The starting design is a 67-residue minibinder with two helices, and it has no reliably modelled position on its target, a DUF3365 domain-containing protein from a Xanthomonadales bacterium.

Target: MKHILPALALLALSLNTHGGQQNDVTAAKSAIKEFAGALQAELKTAMQAGGPVAAIGVCNTQAPQIAEEVSSAHGMKLSRVSLKNRSPGNVPSAWQTAVLEKFEVRKAAGEDVGSLAWSETASVDGGQEFRFMKAIPTGGICLTCHGVTIAPDVKQQLAALYPEDRATGFSEGDIRGAFVVTKSLD

Starting design: QNLAAMMAELEEMMEELVAEYEEFLKEAAENGIPEDSEEYQKEKEEFNEKFDEMFDAMDELWDAMFQ

Computed backbone of the complex, before any changes:
Amino acid sequence: MKHILPALALLALSLNTHGGQQNDVTAAKSAIKEFAGALQAELKTAMQAGGPVAAIGVCNTQAPQIAEEVSSAHGMKLSRVSLKNRSPGNVPSAWQTAVLEKFEVRKAAGEDVGSLAWSETASVDGGQEFRFMKAIPTGGICLTCHGVTIAPDVKQQLAALYPEDRATGFSEGDIRGAFVVTKSLD
Amino acid sequence: QNLAAMMAELEEMMEELVAEYEEFLKEAAENGIPEDSEEYQKEKEEFNEKFDEMFDAMDELWDAMFQ
């Protein structure tokens, strides 16, 4: 009889301490999966209508809009960053750069790039911020835009749309970049 | 599962499919095959089925990444 009361108290403490962060990790993964699904649907439609050239247009024009829609739906900020930028808007911040460097260390230690994720709750001005990053391997969601040099038309389209494109220096198995999800907790 | 091997396979499938599709477009233009012809639409449907298989493989890849 007396053994039940201590177990209930421990369970309550566990739920209060871990439930919030684990719920945010689950929500961040759900947001990224929802983004990937929506982007894949637009890529599929474009590929069927106009092939790889049309699909590049989806990556350039619709991917940012989908990220905004998913962010609003989940109450989180979803973005993408890269160590070798295709677009100036994808430059990582200082803490995001540090996490990307940690991903490179974990890759060098033998971890599968497709499994690399990281999260933390950080103290920021005005409260706390949930932070989540998921590595994007080369050959990720925008395969036709970056990791595939298959047709002169695709290569020419990339050069025209992204004149400062640095992403073409990636090899198979490299870390392309990361998804970044943040949420203000207070 | 080996996520690097899944990525390499998907990338290879994409490269092959895109090359075949562009060759089809070139042949259709050279032979004067109209886009609204039964011949053209049959070939396009076959490519769309292959694109669907590629996107199914993408979905499986994303599921594996979030296990």

All structures here are computer models, and every effect on binding is predicted from them rather than measured. Each step mutates the incumbent, the best binder so far, and is compared with it.

Step 1. What does W62H do in the binder's second helix, where Trp62 has no defined partners?

Result: Predicted binding is weaker. The binder still lacks a dependable placement, so contacts offer no explanation.

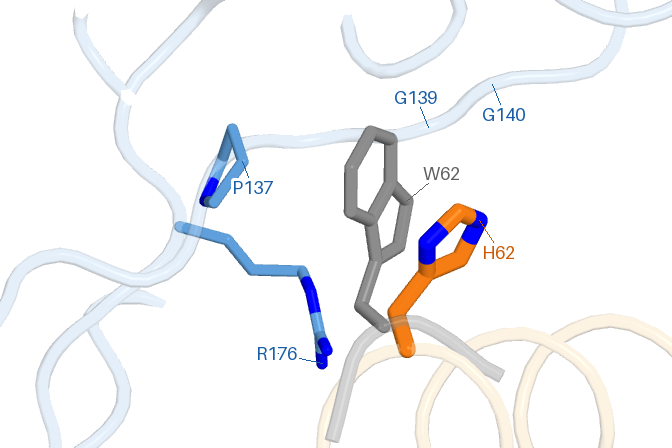
W62H near target Pro137, Gly139, Gly140 and Arg176, with the old binder laid onto the new pose, the old side chain gray, the new one orange and target residues blue. Here and below, any dashes link polar atoms that lie close in one sampled model; some don't hold up in repeat predictions, and the text doesn't count them.

Step 2. How does Y21M + F66W fare, changing an aromatic residue without known contacts in each helix?

Result: Computed binding goes down. The pose remains uncertain, and neither mutation can be singled out.

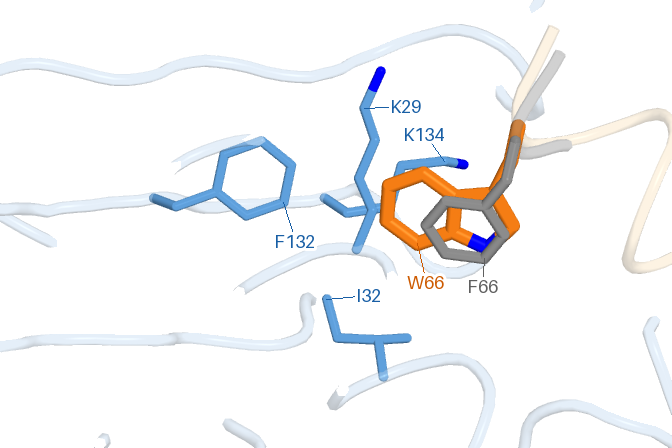
F66W with target Lys29, Ile32, Phe132 and Lys134.

Step 3. What follows from A4V + E11W + M14G, at first-helix positions with no established partners?

Result: The combination is computed to be unfavorable. Glycine may loosen the helix, but there is no trustworthy interface to inspect.

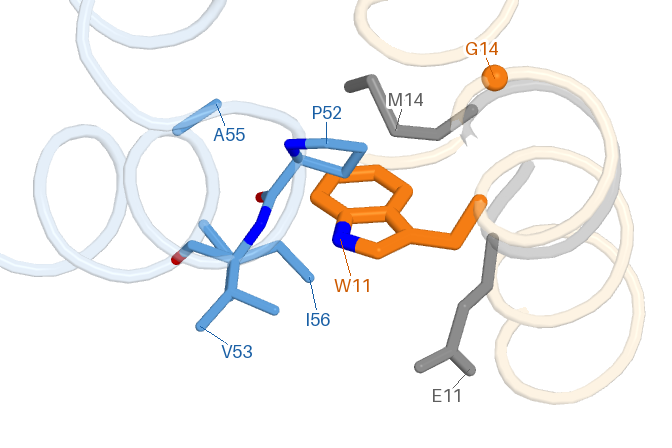
E11W and M14G near target Pro52, Val53 and Ile56, with the old binder laid onto the new pose.

Step 4. What about F66M, near the end of the second helix, where Phe66 has no defined contacts?

Result: Predicted binding is much stronger, and this becomes the incumbent. The binder now adopts a credible pose, with Met66 against target Lys29, Ile32 and Lys134. Isoleucine and the carbon stems of the lysines offer a nonpolar surface, which probably accommodates methionine better than a rigid ring.

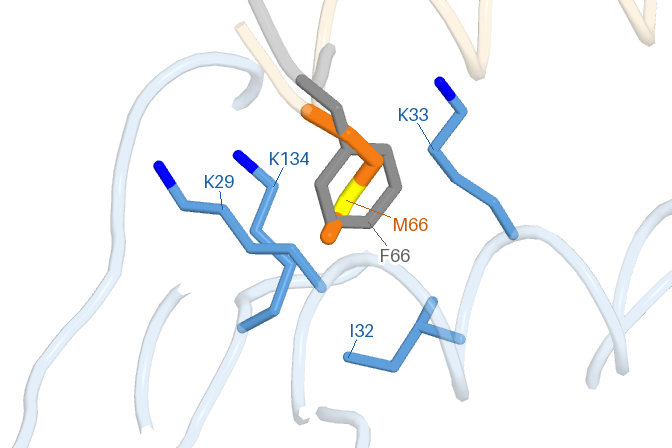
F66M with target Lys29, Ile32, Lys33 and Lys134.

Step 5. Binder Ala4, early in the first helix, makes a backbone hydrogen bond with Asp112 in a target loop. What does A4S do?

Result: It is expected to enhance affinity and is kept. Ser4 retains the backbone bond and also reaches Asp112 with its hydroxyl, the likely source of the gain.

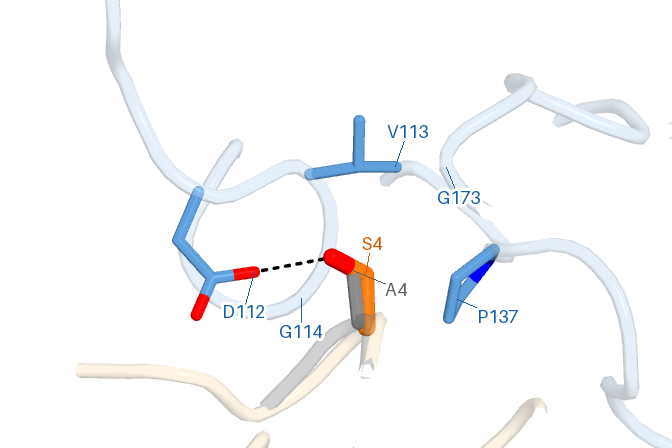
A4S with target Asp112, Val113 and Gly114.

Step 6. Binder Trp62 now rests on target Ala36, Gly140, Ile141 and Phe179. How does W62I compare?

Result: Predicted binding is about the same, and the incumbent stays. Ile62 touches only Ala36, but binder Met65 and Gln67 gain contacts with target Lys134 and Lys29, respectively, perhaps compensating for the missing ring.

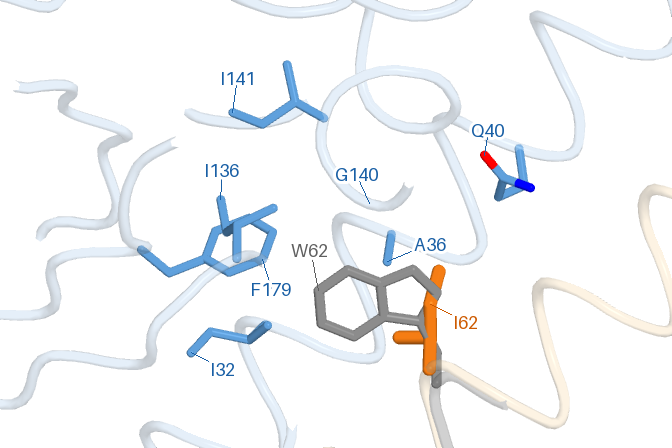
W62I with target Ala36, Gly140, Ile141 and Phe179.

Step 7. What happens with E22N + W62M? Binder Glu22 lies against target Pro52, near the like-charged Asp153, and Trp62 sits as before.

Result: Computed binding goes down. Asn22 keeps Pro52 without the repulsion, while Met62 touches target Ala36, Leu143 and Phe179. These reasonable-looking contacts do not explain the decline.

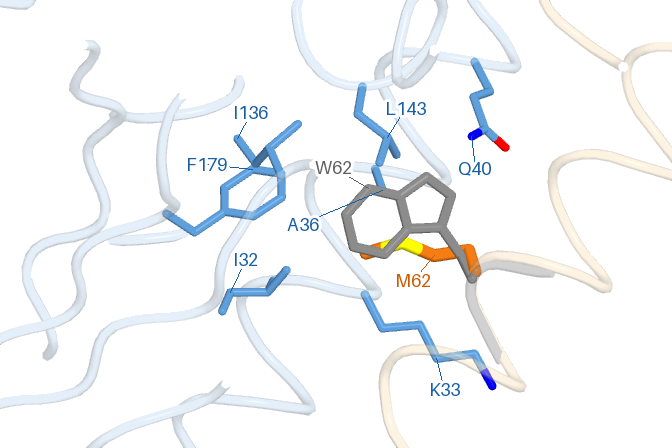
W62M with target Ala36, Leu143 and Phe179.

Step 8. Binder Tyr21 packs against target Met47 and Gly51 and hydrogen-bonds to the backbone of Gln48. What is the effect of Y21F?

Result: The mutation is expected to reduce affinity sharply. Phe21 makes no lasting contact, and binder Lys44 also loses its bond to target Gln48. The hydroxyl apparently holds the ring at the end of this target helix.

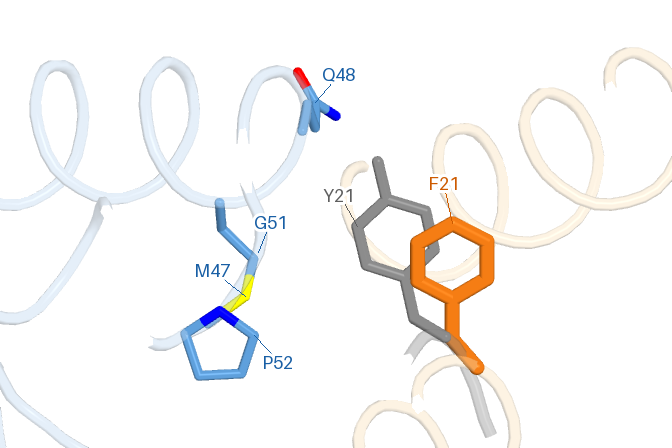
Y21F with target Met47, Gln48, Gly51 and Pro52.

Step 9. Binder Ala8 touches target Glu172, binder Lys44 bonds to the target's Gln48 backbone, and binder Phe55 covers target Gln40, Leu43 and Lys44. How does A8G + K44R + F55L fare?

Result: Predicted binding is much weaker. Gly8 only grazes Glu172, Arg44 finds no stable partner, and Leu55 retains just target Lys44. Each position gives something up, so the loss may be shared.

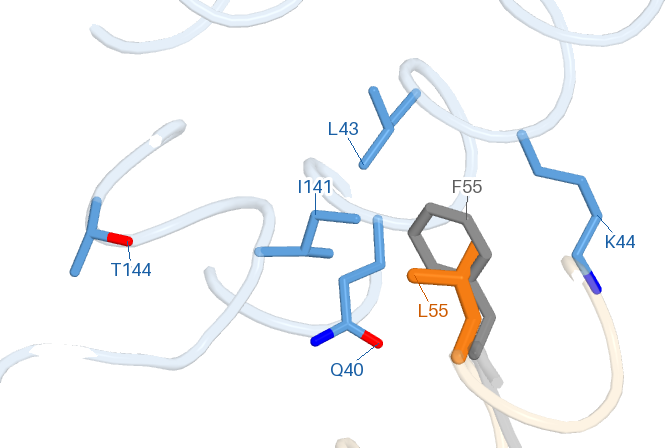
F55L with target Gln40, Leu43 and Lys44.

Step 10. Binder Asn48 packs against target Gln48 and makes a backbone hydrogen bond with it, while Met66 lies on target Lys29, Ile32, Lys33 and Lys134. What does N48D + M66L do?

Result: The pair is computed to be favorable and joins the incumbent. Both positions keep their partners, Leu66 adds a backbone hydrogen bond with Lys29, and binder Asp59 gains a salt bridge to target Lys33. Leucine may seat the helix end better, though Asp48 could also contribute.

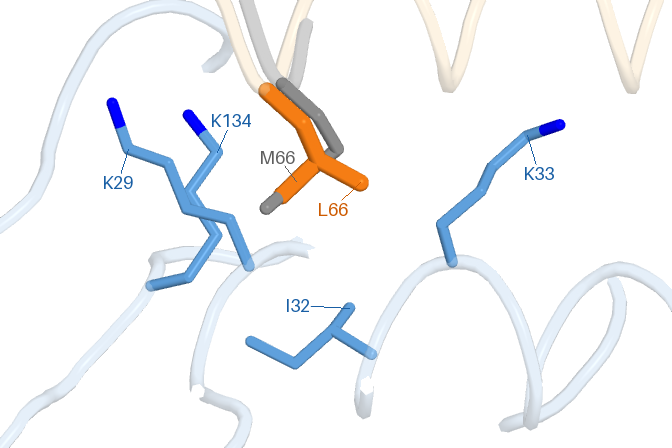
M66L with target Lys29, Ile32, Lys33 and Lys134.

Step 11. On this incumbent, Tyr21 still touches target Met47 and Gly51 and bonds to the Gln48 backbone. What does Y21F do here?

Result: Computed binding goes down, though less steeply than before. Phe21 again loses its hold. New contacts from binder Phe47, Phe51 and Trp62 may cushion the loss.

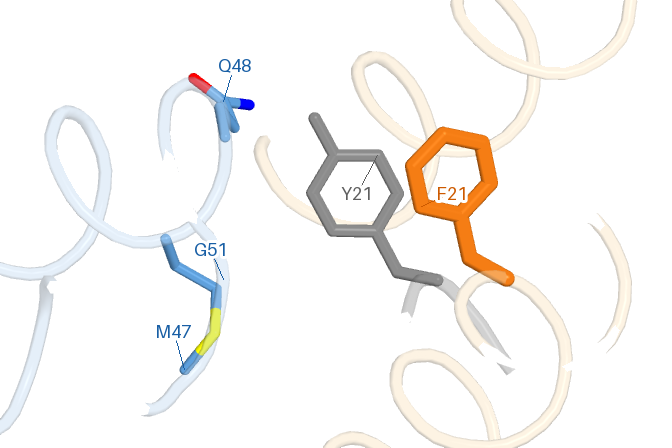
Y21F with target Met47, Gln48 and Gly51.

Step 12. Binder Met7 lies along target Pro137, Gly139 and Gly140, Glu11 bonds to the Gly139 backbone, and Leu66 sits as in step 10. What follows from M7K + E11Q + L66I?

Result: The set is computed to be strongly unfavorable. Lys7 gains a bond to the target's Thr138 backbone and a salt bridge to Glu172, but leaves both glycines. Gln11 loses the hydrogen bond. Ile66 lets go of target Lys33, as do binder Asp59 and Trp62. The new polar links seem not to repay these losses, and no single mutation can be blamed.

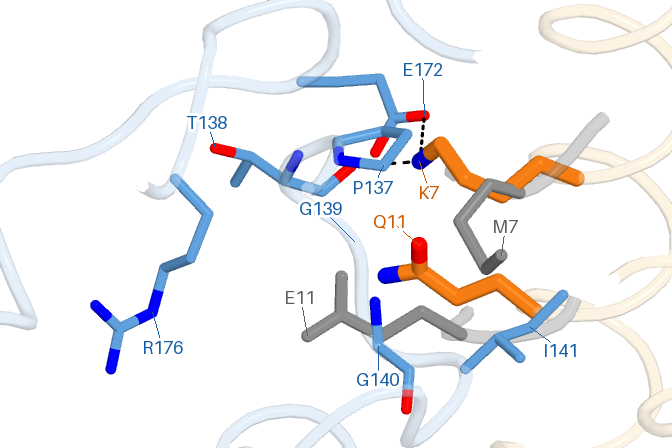
M7K and E11Q with target Pro137, Thr138, Gly139, Gly140 and Glu172.

Step 13. Binder Ala5 just brushes target Glu172, and Glu15 forms a salt bridge with target Lys155. How does A5S + E15V compare?

Result: Computed binding is essentially unchanged, so the incumbent remains. Ser5 has no regular partner, and Val15 rests on target Gly147. The salt bridge appears replaceable.

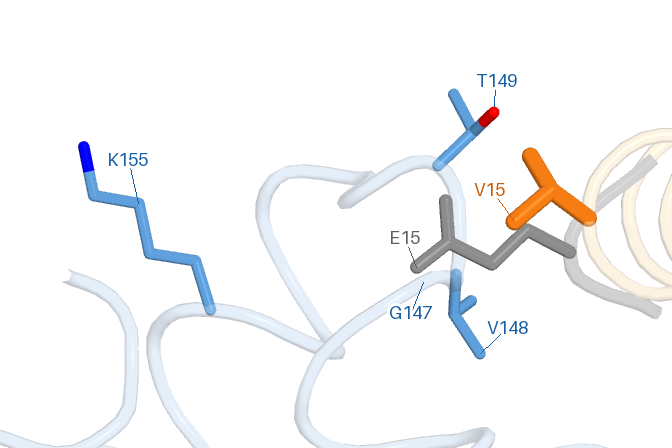
E15V with target Gly147 and Lys155.

Step 14. Binder Asp52, in the second helix, forms a salt bridge with target Lys44 and a hydrogen bond with Gln48. What about D52Y?

Result: Predicted binding is far weaker. Tyr52 packs against both and still bonds to Gln48, but the charge pair is gone. Binder Tyr21 and Asp48 also lose their hydrogen bonds with target Gln48, suggesting that the bulky ring disturbs this network.

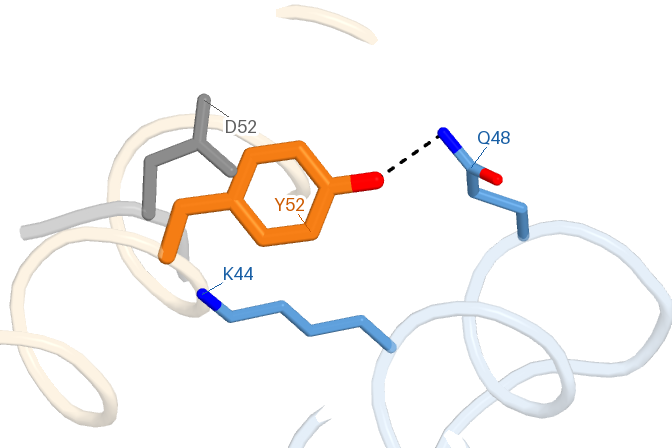
D52Y with target Lys44 and Gln48.

Step 15. Binder Leu66 sits among target Lys29, Ile32, Lys33 and Lys134. What does L66K do?

Result: It is expected to reduce affinity greatly, and the binder can no longer be placed reliably. A positive charge is probably repelled by the surrounding lysines and suits Ile32 poorly.

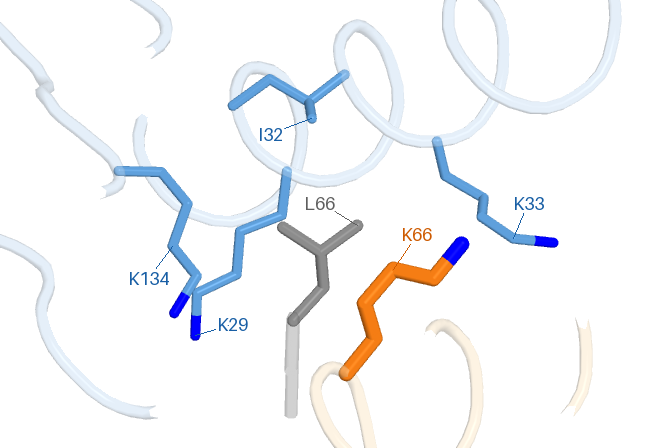
L66K with target Lys29, Ile32, Lys33 and Lys134, the variant laid onto the earlier design's pose.

Step 16. Binder Gln1 skims target Asp112, Trp62 touches target Lys33, Ala36, Ile136 and Phe179, and Asp63 forms a salt bridge with Lys33. How does Q1T + W62E + D63M fare?

Result: Computed binding goes down steeply. Thr1 changes little, Glu62 trades the old partners for packing and a backbone bond at target Ile141, and Met63 merely leans on Lys33. Binder Asp59 loses its bridge too. Putting charge on a nonpolar patch while removing it beside a lysine plausibly explains the drop.

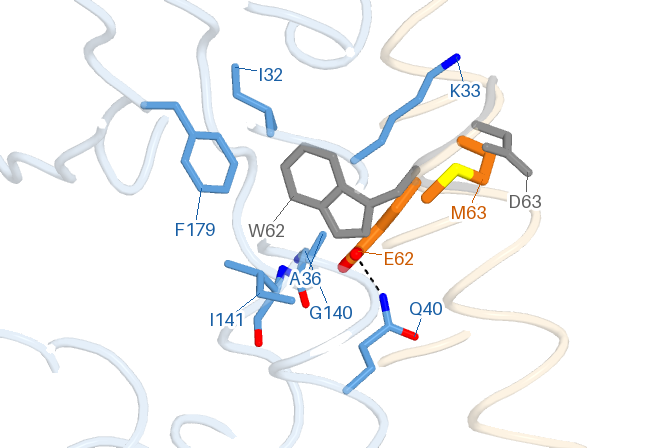
W62E and D63M with target Lys33, Ala36, Ile141 and Phe179.

Step 17. Binder Glu11 bonds to the target's Gly139 backbone, Glu15 pairs with target Lys155, and Val18 touches target Met47 and Pro52. What happens with E11D + E15Q + V18G?

Result: Predicted binding is stronger, making this the incumbent. Asp11 keeps only its packing on Gly139, Gln15 hydrogen-bonds to Lys155, and Gly18 hardly reaches target Pro52 and Ala151. Binder Tyr21 gains packing on target Gln48. Smaller side chains may let the helix settle, but the contacts do not clearly explain the gain.

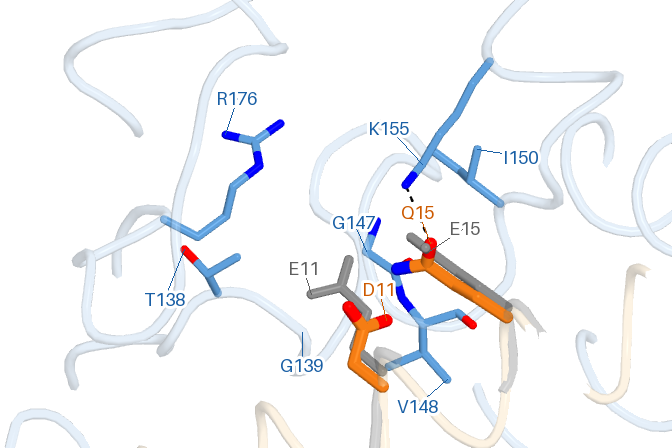
E11D and E15Q with target Gly139, Gly147 and Lys155.

Step 18. Binder Met7 still lies along target Pro137, Gly139 and Gly140. What is the effect of M7H?

Result: The mutation is computed to be roughly neutral and is not kept. His7 gives up Gly140 but bonds to the target's Thr138 backbone, apparently an even trade.

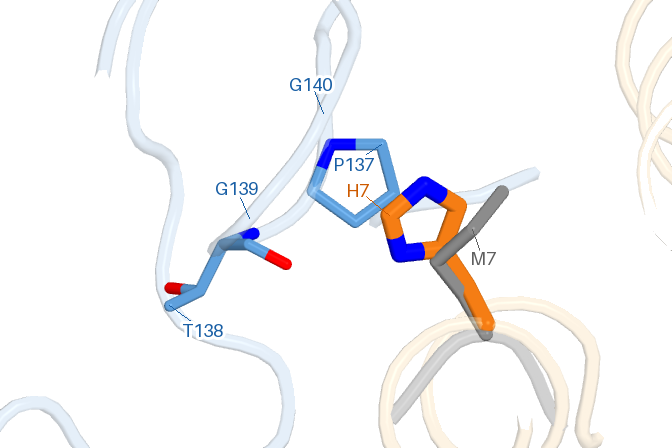
M7H with target Pro137, Thr138, Gly139 and Gly140.

The best design is the incumbent from step 17, carrying A4S + E11D + E15Q + V18G + N48D + F66L. Its interface is modelled with confidence, and its predicted binding is much stronger than the starting design's.

Final design: QNLSAMMAELDEMMQELGAEYEEFLKEAAENGIPEDSEEYQKEKEEFDEKFDEMFDAMDELWDAMLQ

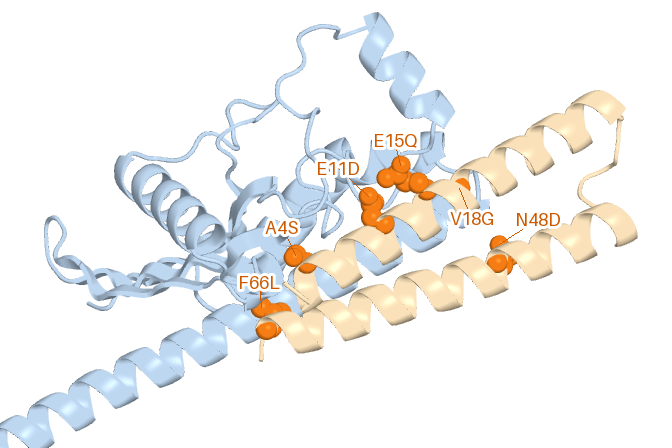
The final complex, with the target pale blue, the binder pale orange and side chains that differ from the start as orange spheres.

Against this target, the predictions favor leucine or methionine at binder position 66, beside target Ile32 and its neighboring lysines, and disfavor phenylalanine or lysine there. Around target Gln48 they favor binder Tyr21 with its hydroxyl, plus a compact acid at binder position 52 to pair with target Lys44. Serine at binder position 4 suits target Asp112.

On less isolated evidence, they favor binder Phe55 over target Leu43, and acids at binder positions 59 and 63 facing target Lys33. Binder position 62 accepts tryptophan or isoleucine, while positions 7 and 15 allow some variety. The main things to avoid are positive charge among the target's lysines, and losing or crowding the hydrogen bonds around target Gln48.